# Tuning a minibinder against a cupredoxin domain

The target was a cupredoxin domain-containing protein from Lactobacillaceae, or possibly one domain of it: MQTATIIIKNGYQPTEVHFQAQQPAQIIFQQEDSSPCLNEVQSTALQFKVQLAVGDTKTVTIDTSQPGEYEFACGMNMFHGKVVIDS

The starting design was a 91-residue minibinder: SPEEEEWRRKLRPFTLEQQLQALVDAEQLKERGGGARRRQAARAAKVIGEVAVEKFRRERSPESVAALERYAREHPVAREEIERVFRRGLQ

The site was mostly loops. One side held the target's Ser35 and the helical Pro36 and Cys37. The other ran from Gly75 to His80 and offered the hydrophobic side chains of Met76, Met78 and Phe79. The binder met this surface with three helices and a loop.

All structures and binding effects described here were predicted by computation, and none was measured. Each candidate carried a few binder mutations and was compared with the parent sequence, meaning the best design up to that point.

## Around the target's Met76 and Pro36

Candidate 1 carried D25F/Q40F/I48M. The binder's Asp25 had hydrogen-bonded to target Ser35 and rested against Phe79. Binder Gln40 had bonded to the backbone of target Met76 and touched Asn77, while binder Ile48 lay against the same methionine. The set was predicted to destabilize the complex. The new Phe25 met the target's Asn10, Ser35, Cys37 and Phe79, and binder Phe40 and Met48 both reached target Met78, but binder Ala22 and Ala26 lost their contacts. Extra hydrophobic surface may not have repaid the two hydrogen bonds that phenylalanines could not make.

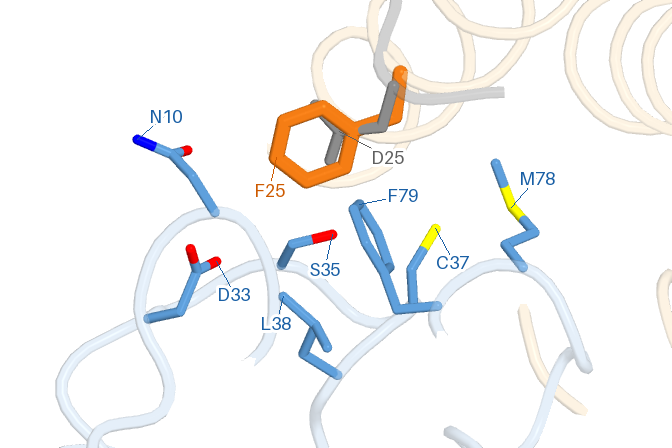
D25F near target Asn10, Ser35, Cys37 and Phe79, with the old side chain gray, the new one orange and target residues blue. Throughout, dashed lines are the polar contacts of just the one model drawn; the description keeps to bonds found in a majority of the models.

Candidate 2, W7R/F14W/Q18E, changed the binder's Trp7, which lay on target Met76, and its Phe14 and Gln18, which respectively covered and grazed target Pro36. Strong destabilization was predicted, and the binder could not be placed reliably. Trading an aromatic ring for a charge beside methionine was one plausible cause.

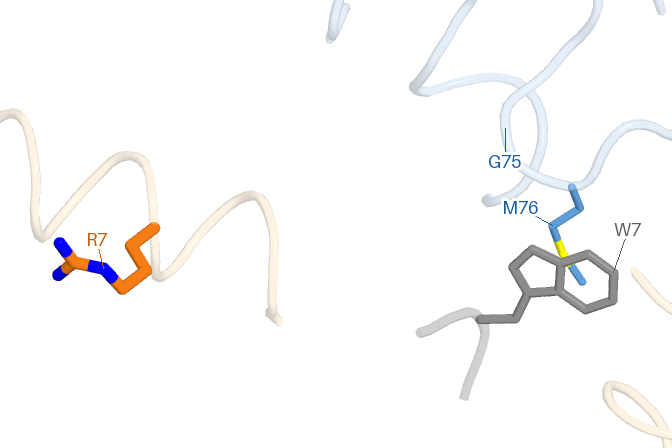
W7R, laid onto the parent's pose, beside target Gly75 and Met76.

In candidate 3, L11W/A26Y/I48L replaced the binder's Leu11 and Ile48, both against target Met76, and its Ala26, against target Met78. These mutations were predicted to destabilize the complex greatly, leaving no dependable binding geometry. Two large rings may have overfilled spaces that had held leucine and alanine.

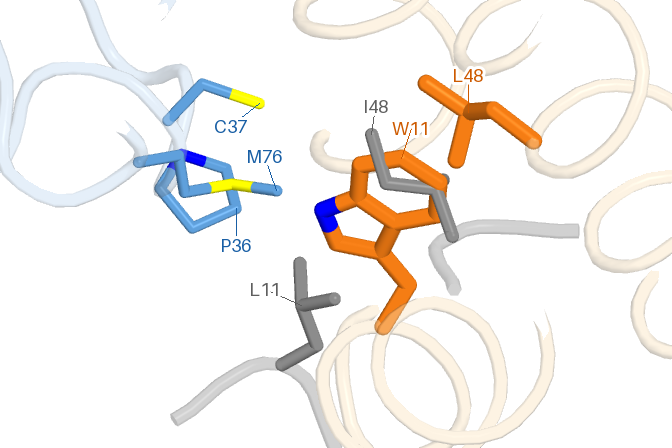
L11W and I48L with target Pro36, Cys37 and Met76.

Candidate 4 combined F14Y/R37K/I48P. Binder Phe14 had touched target Pro36, and binder Ile48 target Met76, while binder Arg37 formed a salt bridge with the target's Glu71 and leaned on its His80. The prediction was a much less stable complex with no trustworthy arrangement. Proline lacks the backbone hydrogen that helices use for bonding, so damage to helix 3 was a reasonable suspicion.

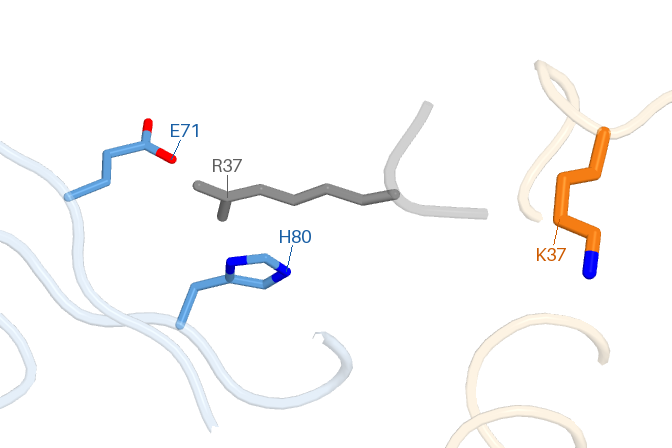
R37K, superimposed on the parent's pose, near target Glu71 and His80.

L11A/D25T/I48Q made candidate 5, altering the binder's Leu11 and Ile48 beside target Met76, and its Asp25 beside target Ser35 and Phe79. The combination was predicted to be severely destabilizing, and the binder's position became uncertain. Shortening one hydrophobic side chain and making another polar probably left the methionine poorly covered.

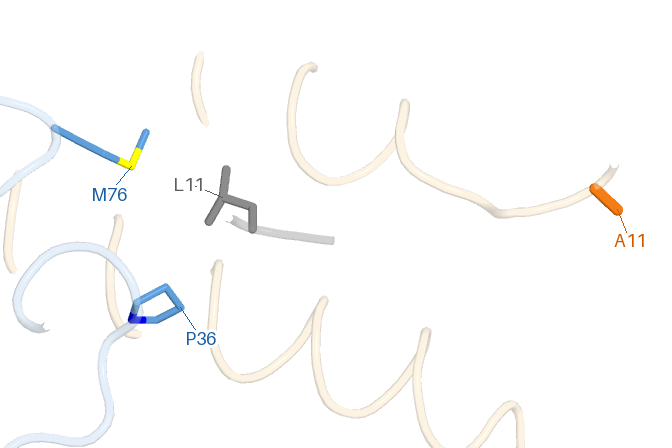
L11A, overlaid on the parent's pose, with target Pro36 and Met76.

## The target's Asn77 loop and the binder's connecting loop

Candidate 6, R37E/Q40Y, reversed the charge of binder Arg37, which had contacted target Glu71 and His80, and replaced binder Gln40, which had contacted target Met76 and Asn77. Predicted stability was about unchanged, so the parent sequence stayed. The new Glu37 made no lasting contact, while the new Tyr40 hydrogen-bonded to the backbone of target Asn77 and lay against both it and Met78. The salt bridge from binder Lys10 to target Glu40 also disappeared. Either the two salt bridges mattered little, or the new contacts offset their loss.

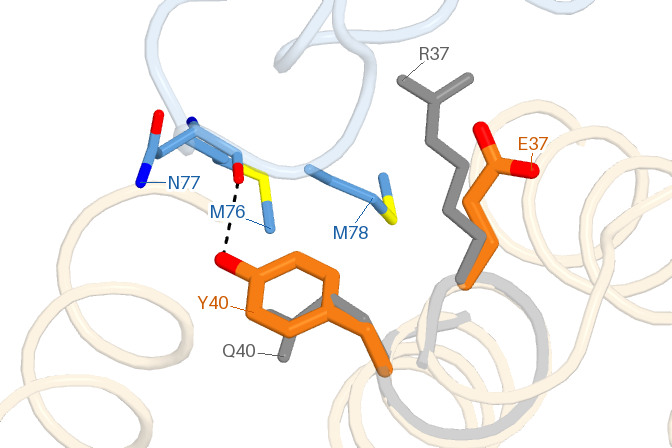
Q40Y and R37E with target Met76, Asn77 and Met78, the old binder laid onto the new pose.

With F14S/I48L, candidate 7 exchanged the binder's ring on target Pro36 and its isoleucine on target Met76. The pair was predicted neither to stabilize nor to destabilize the complex. Both replacements kept their partners. Binder Asp25 lost its bond to target Ser35, and binder Gln40 moved its hydrogen bond to target His80. A ring at position 14 thus seemed dispensable, and I48L looked less likely to have caused the result of candidate 3.

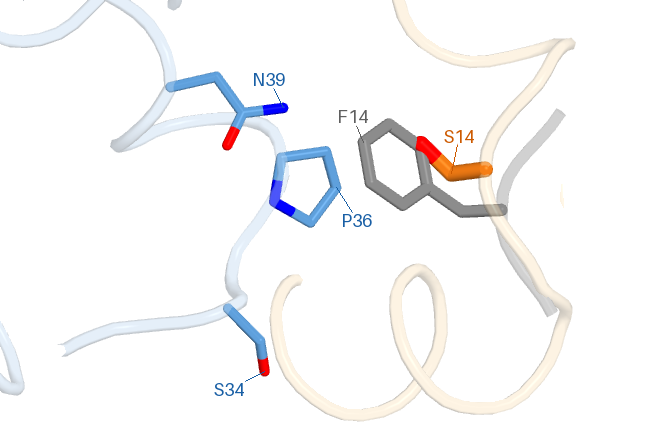
F14S beside target Ser34, Pro36 and Asn39.

## Helices 2 and 3 over the target's Met78 and Phe79

Candidate 8 introduced Q18M/L29P into helix 2, where binder Gln18 had brushed target Pro36 and binder Leu29 had covered target Met78 and Phe79. A large destabilization was predicted, without a credible docked structure. Proline could have both distorted the helix and removed that cover.

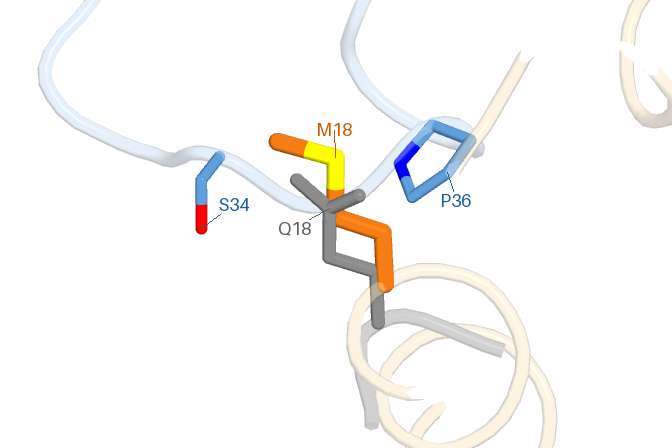
Q18M near target Ser34 and Pro36.

Candidate 9, F14I/A26L/A44I, changed binder Phe14, on target Pro36, and enlarged two alanines that faced target Met78. It was predicted to destabilize the complex sharply, and its contacts could not be assigned. Adding bulk at both alanines at once may have crowded the methionine.

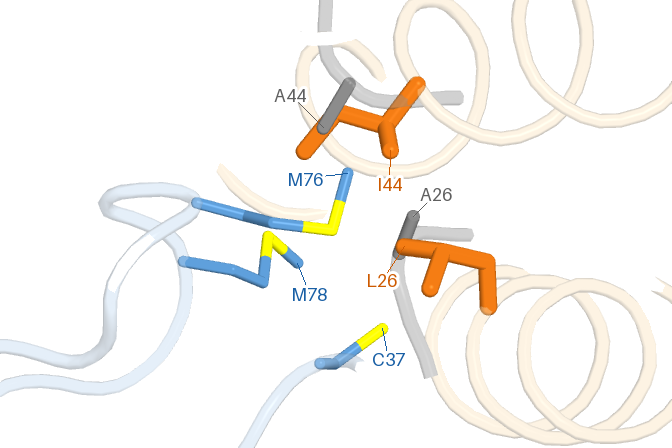
A44I and A26L with target Cys37, Met76 and Met78.

For candidate 10, the mutations were L29Y/R37L/A44M. Binder Leu29 had touched target Met78 and Phe79, binder Arg37 target Glu71 and His80, and binder Ala44 target Met78. The complex was predicted to be far less stable, with no settled orientation. Since Arg37 had been replaced without net cost in candidate 6, a poor fit of tyrosine at position 29 was one possibility, though no mutation was isolated.

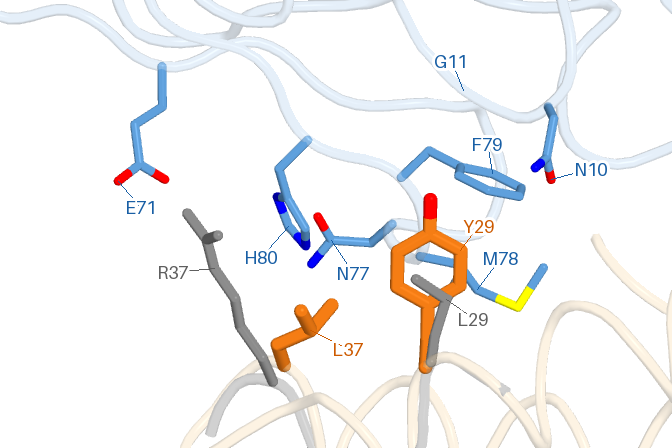
L29Y and R37L, placed on the parent's pose, near target Glu71, Met78, Phe79 and His80.

Candidate 11 carried Q18H/R37H/A44L, at binder positions that had respectively grazed target Pro36, engaged target Glu71 and His80, and touched target Met78. The predicted effect on stability was neutral. The binder shifted, setting its His18 against the proline and its Leu44 against the methionine, while its His37 only skimmed target His80. Binder Trp7 also reached target Met78, but both salt bridges and the bond to target Ser35 were lost. Position 44 could apparently hold a larger residue.

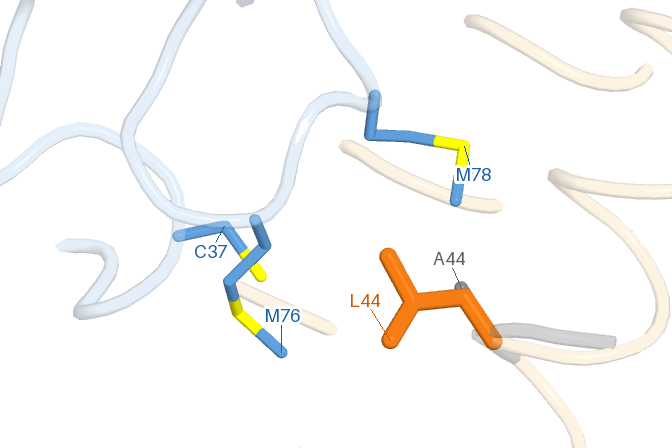
A44L with target Cys37, Met76 and Met78, the old binder superimposed on the new pose.

## Between the target's Pro36 and its two methionines

In candidate 12, F14P/L29K replaced the binder's phenylalanine on target Pro36 and its leucine on target Met78 and Phe79. Heavy destabilization was predicted, and no reliable binding mode emerged. Lysine probably suited that hydrophobic patch poorly, and proline may also have reshaped the binder's loop.

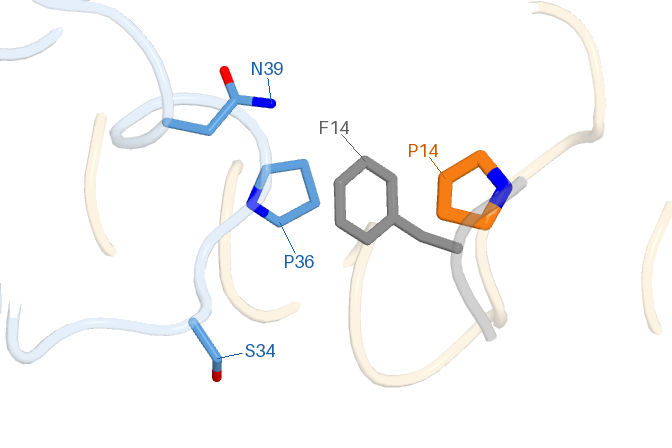
F14P, laid onto the parent's pose, beside target Ser34, Pro36 and Asn39.

Candidate 13, Q18A/A22L, involved two binder neighbors of target Pro36: Gln18, in marginal contact, and Ala22, directly against it. The complex was predicted to be about as stable as before. In a shifted pose, the new Leu22 reached target Pro36 and Cys37, and the new Ala18 stayed marginal. Binder Trp7 and Lys10 gained hydrogen bonds to the target backbone, while binder Gln40 lost one and binder Ala26 left target Met78. Gains and losses may have canceled.

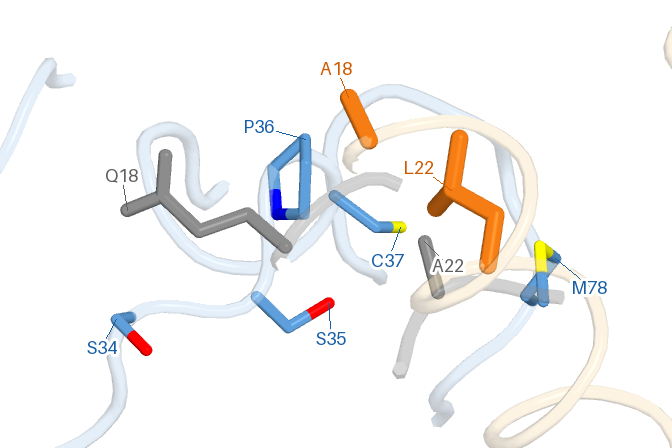
A22L and Q18A near target Ser35, Pro36, Cys37 and Met78.

L11K/A26V gave candidate 14, changing binder Leu11, against target Met76, and binder Ala26, against target Met78. The pair was predicted to destabilize the complex strongly, with the binder's placement unresolved. Burying a charge could have been costly, as could fitting a branched side chain into an alanine's space. The starting design remained the parent sequence.

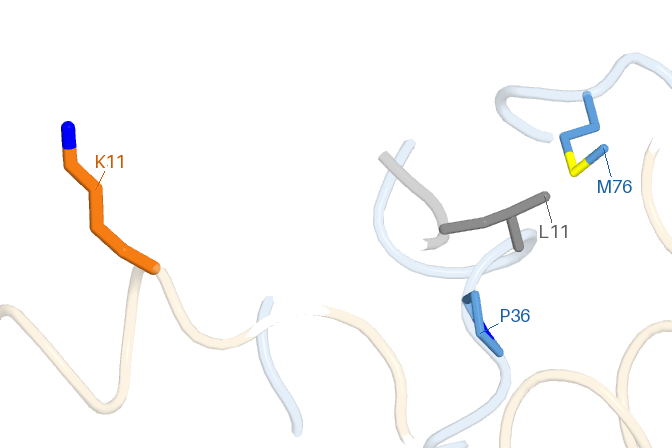
L11K, overlaid on the parent's pose, near target Pro36 and Met76.

## Helix 3 and neighboring position 22

Candidate 15 paired A36E/A44Y. Binder Ala36 had made no persistent contact, and binder Ala44 had touched target Met78. These mutations were predicted to stabilize the complex greatly, and the candidate became the parent sequence.

The new Tyr44 spanned target Met76 and Met78, while the new Glu36 found no steady partner. As the binder shifted, its Trp7, Lys10 and Gln18 gained contacts with target Met78, Met76 and Pro36, respectively. It gave up the salt bridge to target Glu40, the bond to target Ser35 and the close fit of its Ala22 on the proline. Aromatic rings pair well with methionine's polarizable sulfur, making tyrosine the likelier contributor, although it was never tried without A36E.

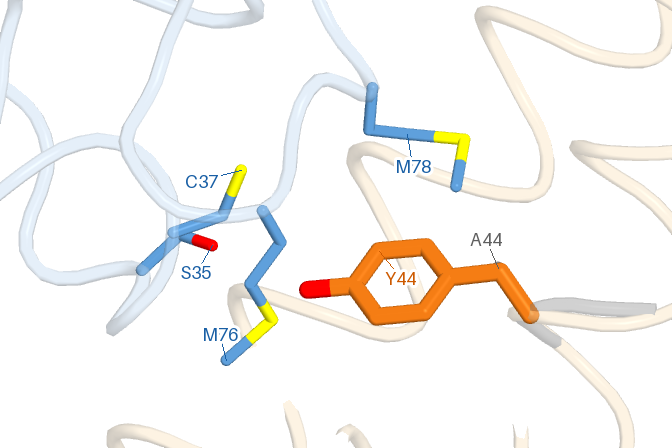
A44Y with target Ser35, Cys37, Met76 and Met78, the old binder laid onto the new pose.

Candidate 16 added A22V/V47I. In the new parent sequence, binder Ala22 only brushed target Ser35 and Pro36, and binder Val47 had no regular contact. The additions were predicted to destabilize the complex and were dropped. The pose moved, and the new Val22 met target Pro36 and Met78, while the new Ile47 remained unengaged. Binder Asp25 switched its hydrogen bond from target Asn10 to Ser35, binder Tyr44 bonded to the backbone of target Asn77, and binder Leu11 left the proline. These contacts did not explain the decline.

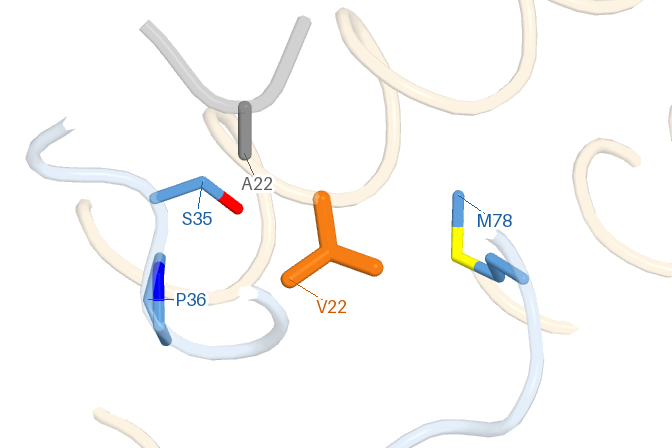
A22V beside target Ser35, Pro36 and Met78.

Candidate 17 added A22V/Q40Y/A41Y to the same parent sequence. Binder Ala22 had grazed target Ser35 and Pro36, binder Gln40 had rested on target Met78, and binder Ala41 had just reached that methionine. The trio was predicted to stabilize the complex and was kept.

With another shift in pose, binder Val22 again met target Pro36 and Met78, and binder Asp25 regained its bond to target Ser35. The binder's Tyr40, Tyr41 and Tyr44 gained hydrogen bonds to the backbones of target Asn77, Met78 and Met76, respectively, and binder Tyr41 also lay against target Met78. Tyrosine offers both a ring and a hydroxyl, which probably suited a loop with hydrophobic side chains and accessible backbone. A22V had also appeared in candidate 16, so the difference lay in its companions, and its own contribution remained unknown.

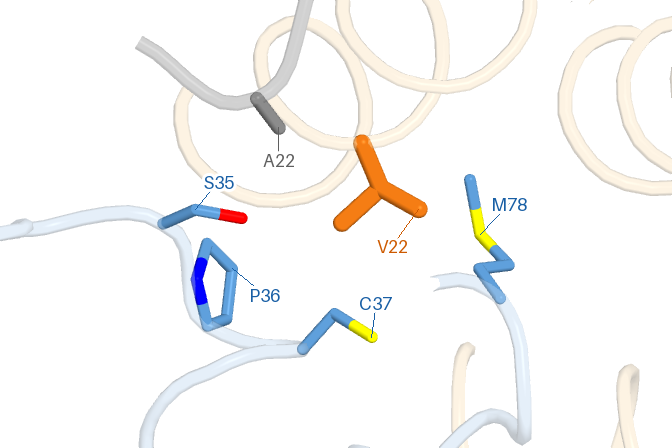
A22V with target Ser35, Pro36, Cys37 and Met78.

## The whole interface

Candidate 17 was the best design overall, carrying A22V/A36E/Q40Y/A41Y/A44Y: SPEEEEWRRKLRPFTLEQQLQVLVDAEQLKERGGGERRRYYARYAKVIGEVAVEKFRRERSPESVAALERYAREHPVAREEIERVFRRGLQ

Its interface was modeled with confidence, and its complex was predicted to be far more stable than the starting one.

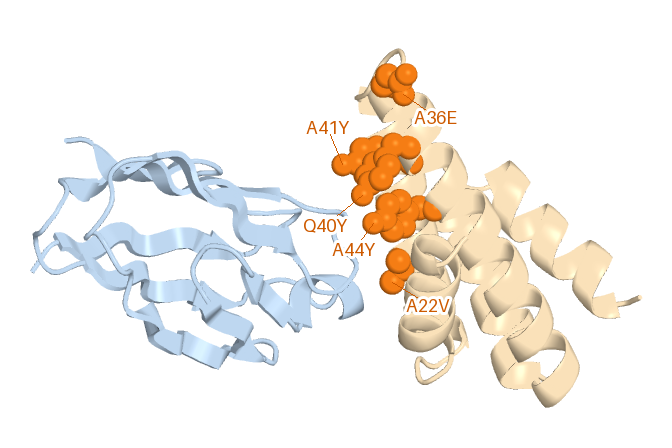
The final complex, with the target pale blue, the binder pale orange and side chains that differ from the start as orange spheres.

The predictions favored a binder that enclosed the target's Met76 and Met78 while hydrogen-bonding to the backbone of their loop. Tyrosines at binder positions 40, 41 and 44 supplied that combination. Binder Trp7, Lys10 and Leu11 covered target Met76, and binder Leu29 covered target Met78 and Phe79. Across the site, the binder's Phe14, Gln18, Gln21 and Val22 surrounded target Pro36, and its Asp25 provided a polar partner for target Ser35. Binder positions 14, 18 and 37 tolerated some substitutions, and neither original salt bridge appeared essential.

The predictions disfavored candidates with proline in a helix, charges at binder positions 7, 11 or 29, any other tested replacement of Leu11 or Leu29, or a residue larger than alanine at position 26. Because mutations always came in groups, these cautions were inferences. The favored pattern kept the hydrophobic cover over the target's methionines and added rings that could also bond to the backbone beside them.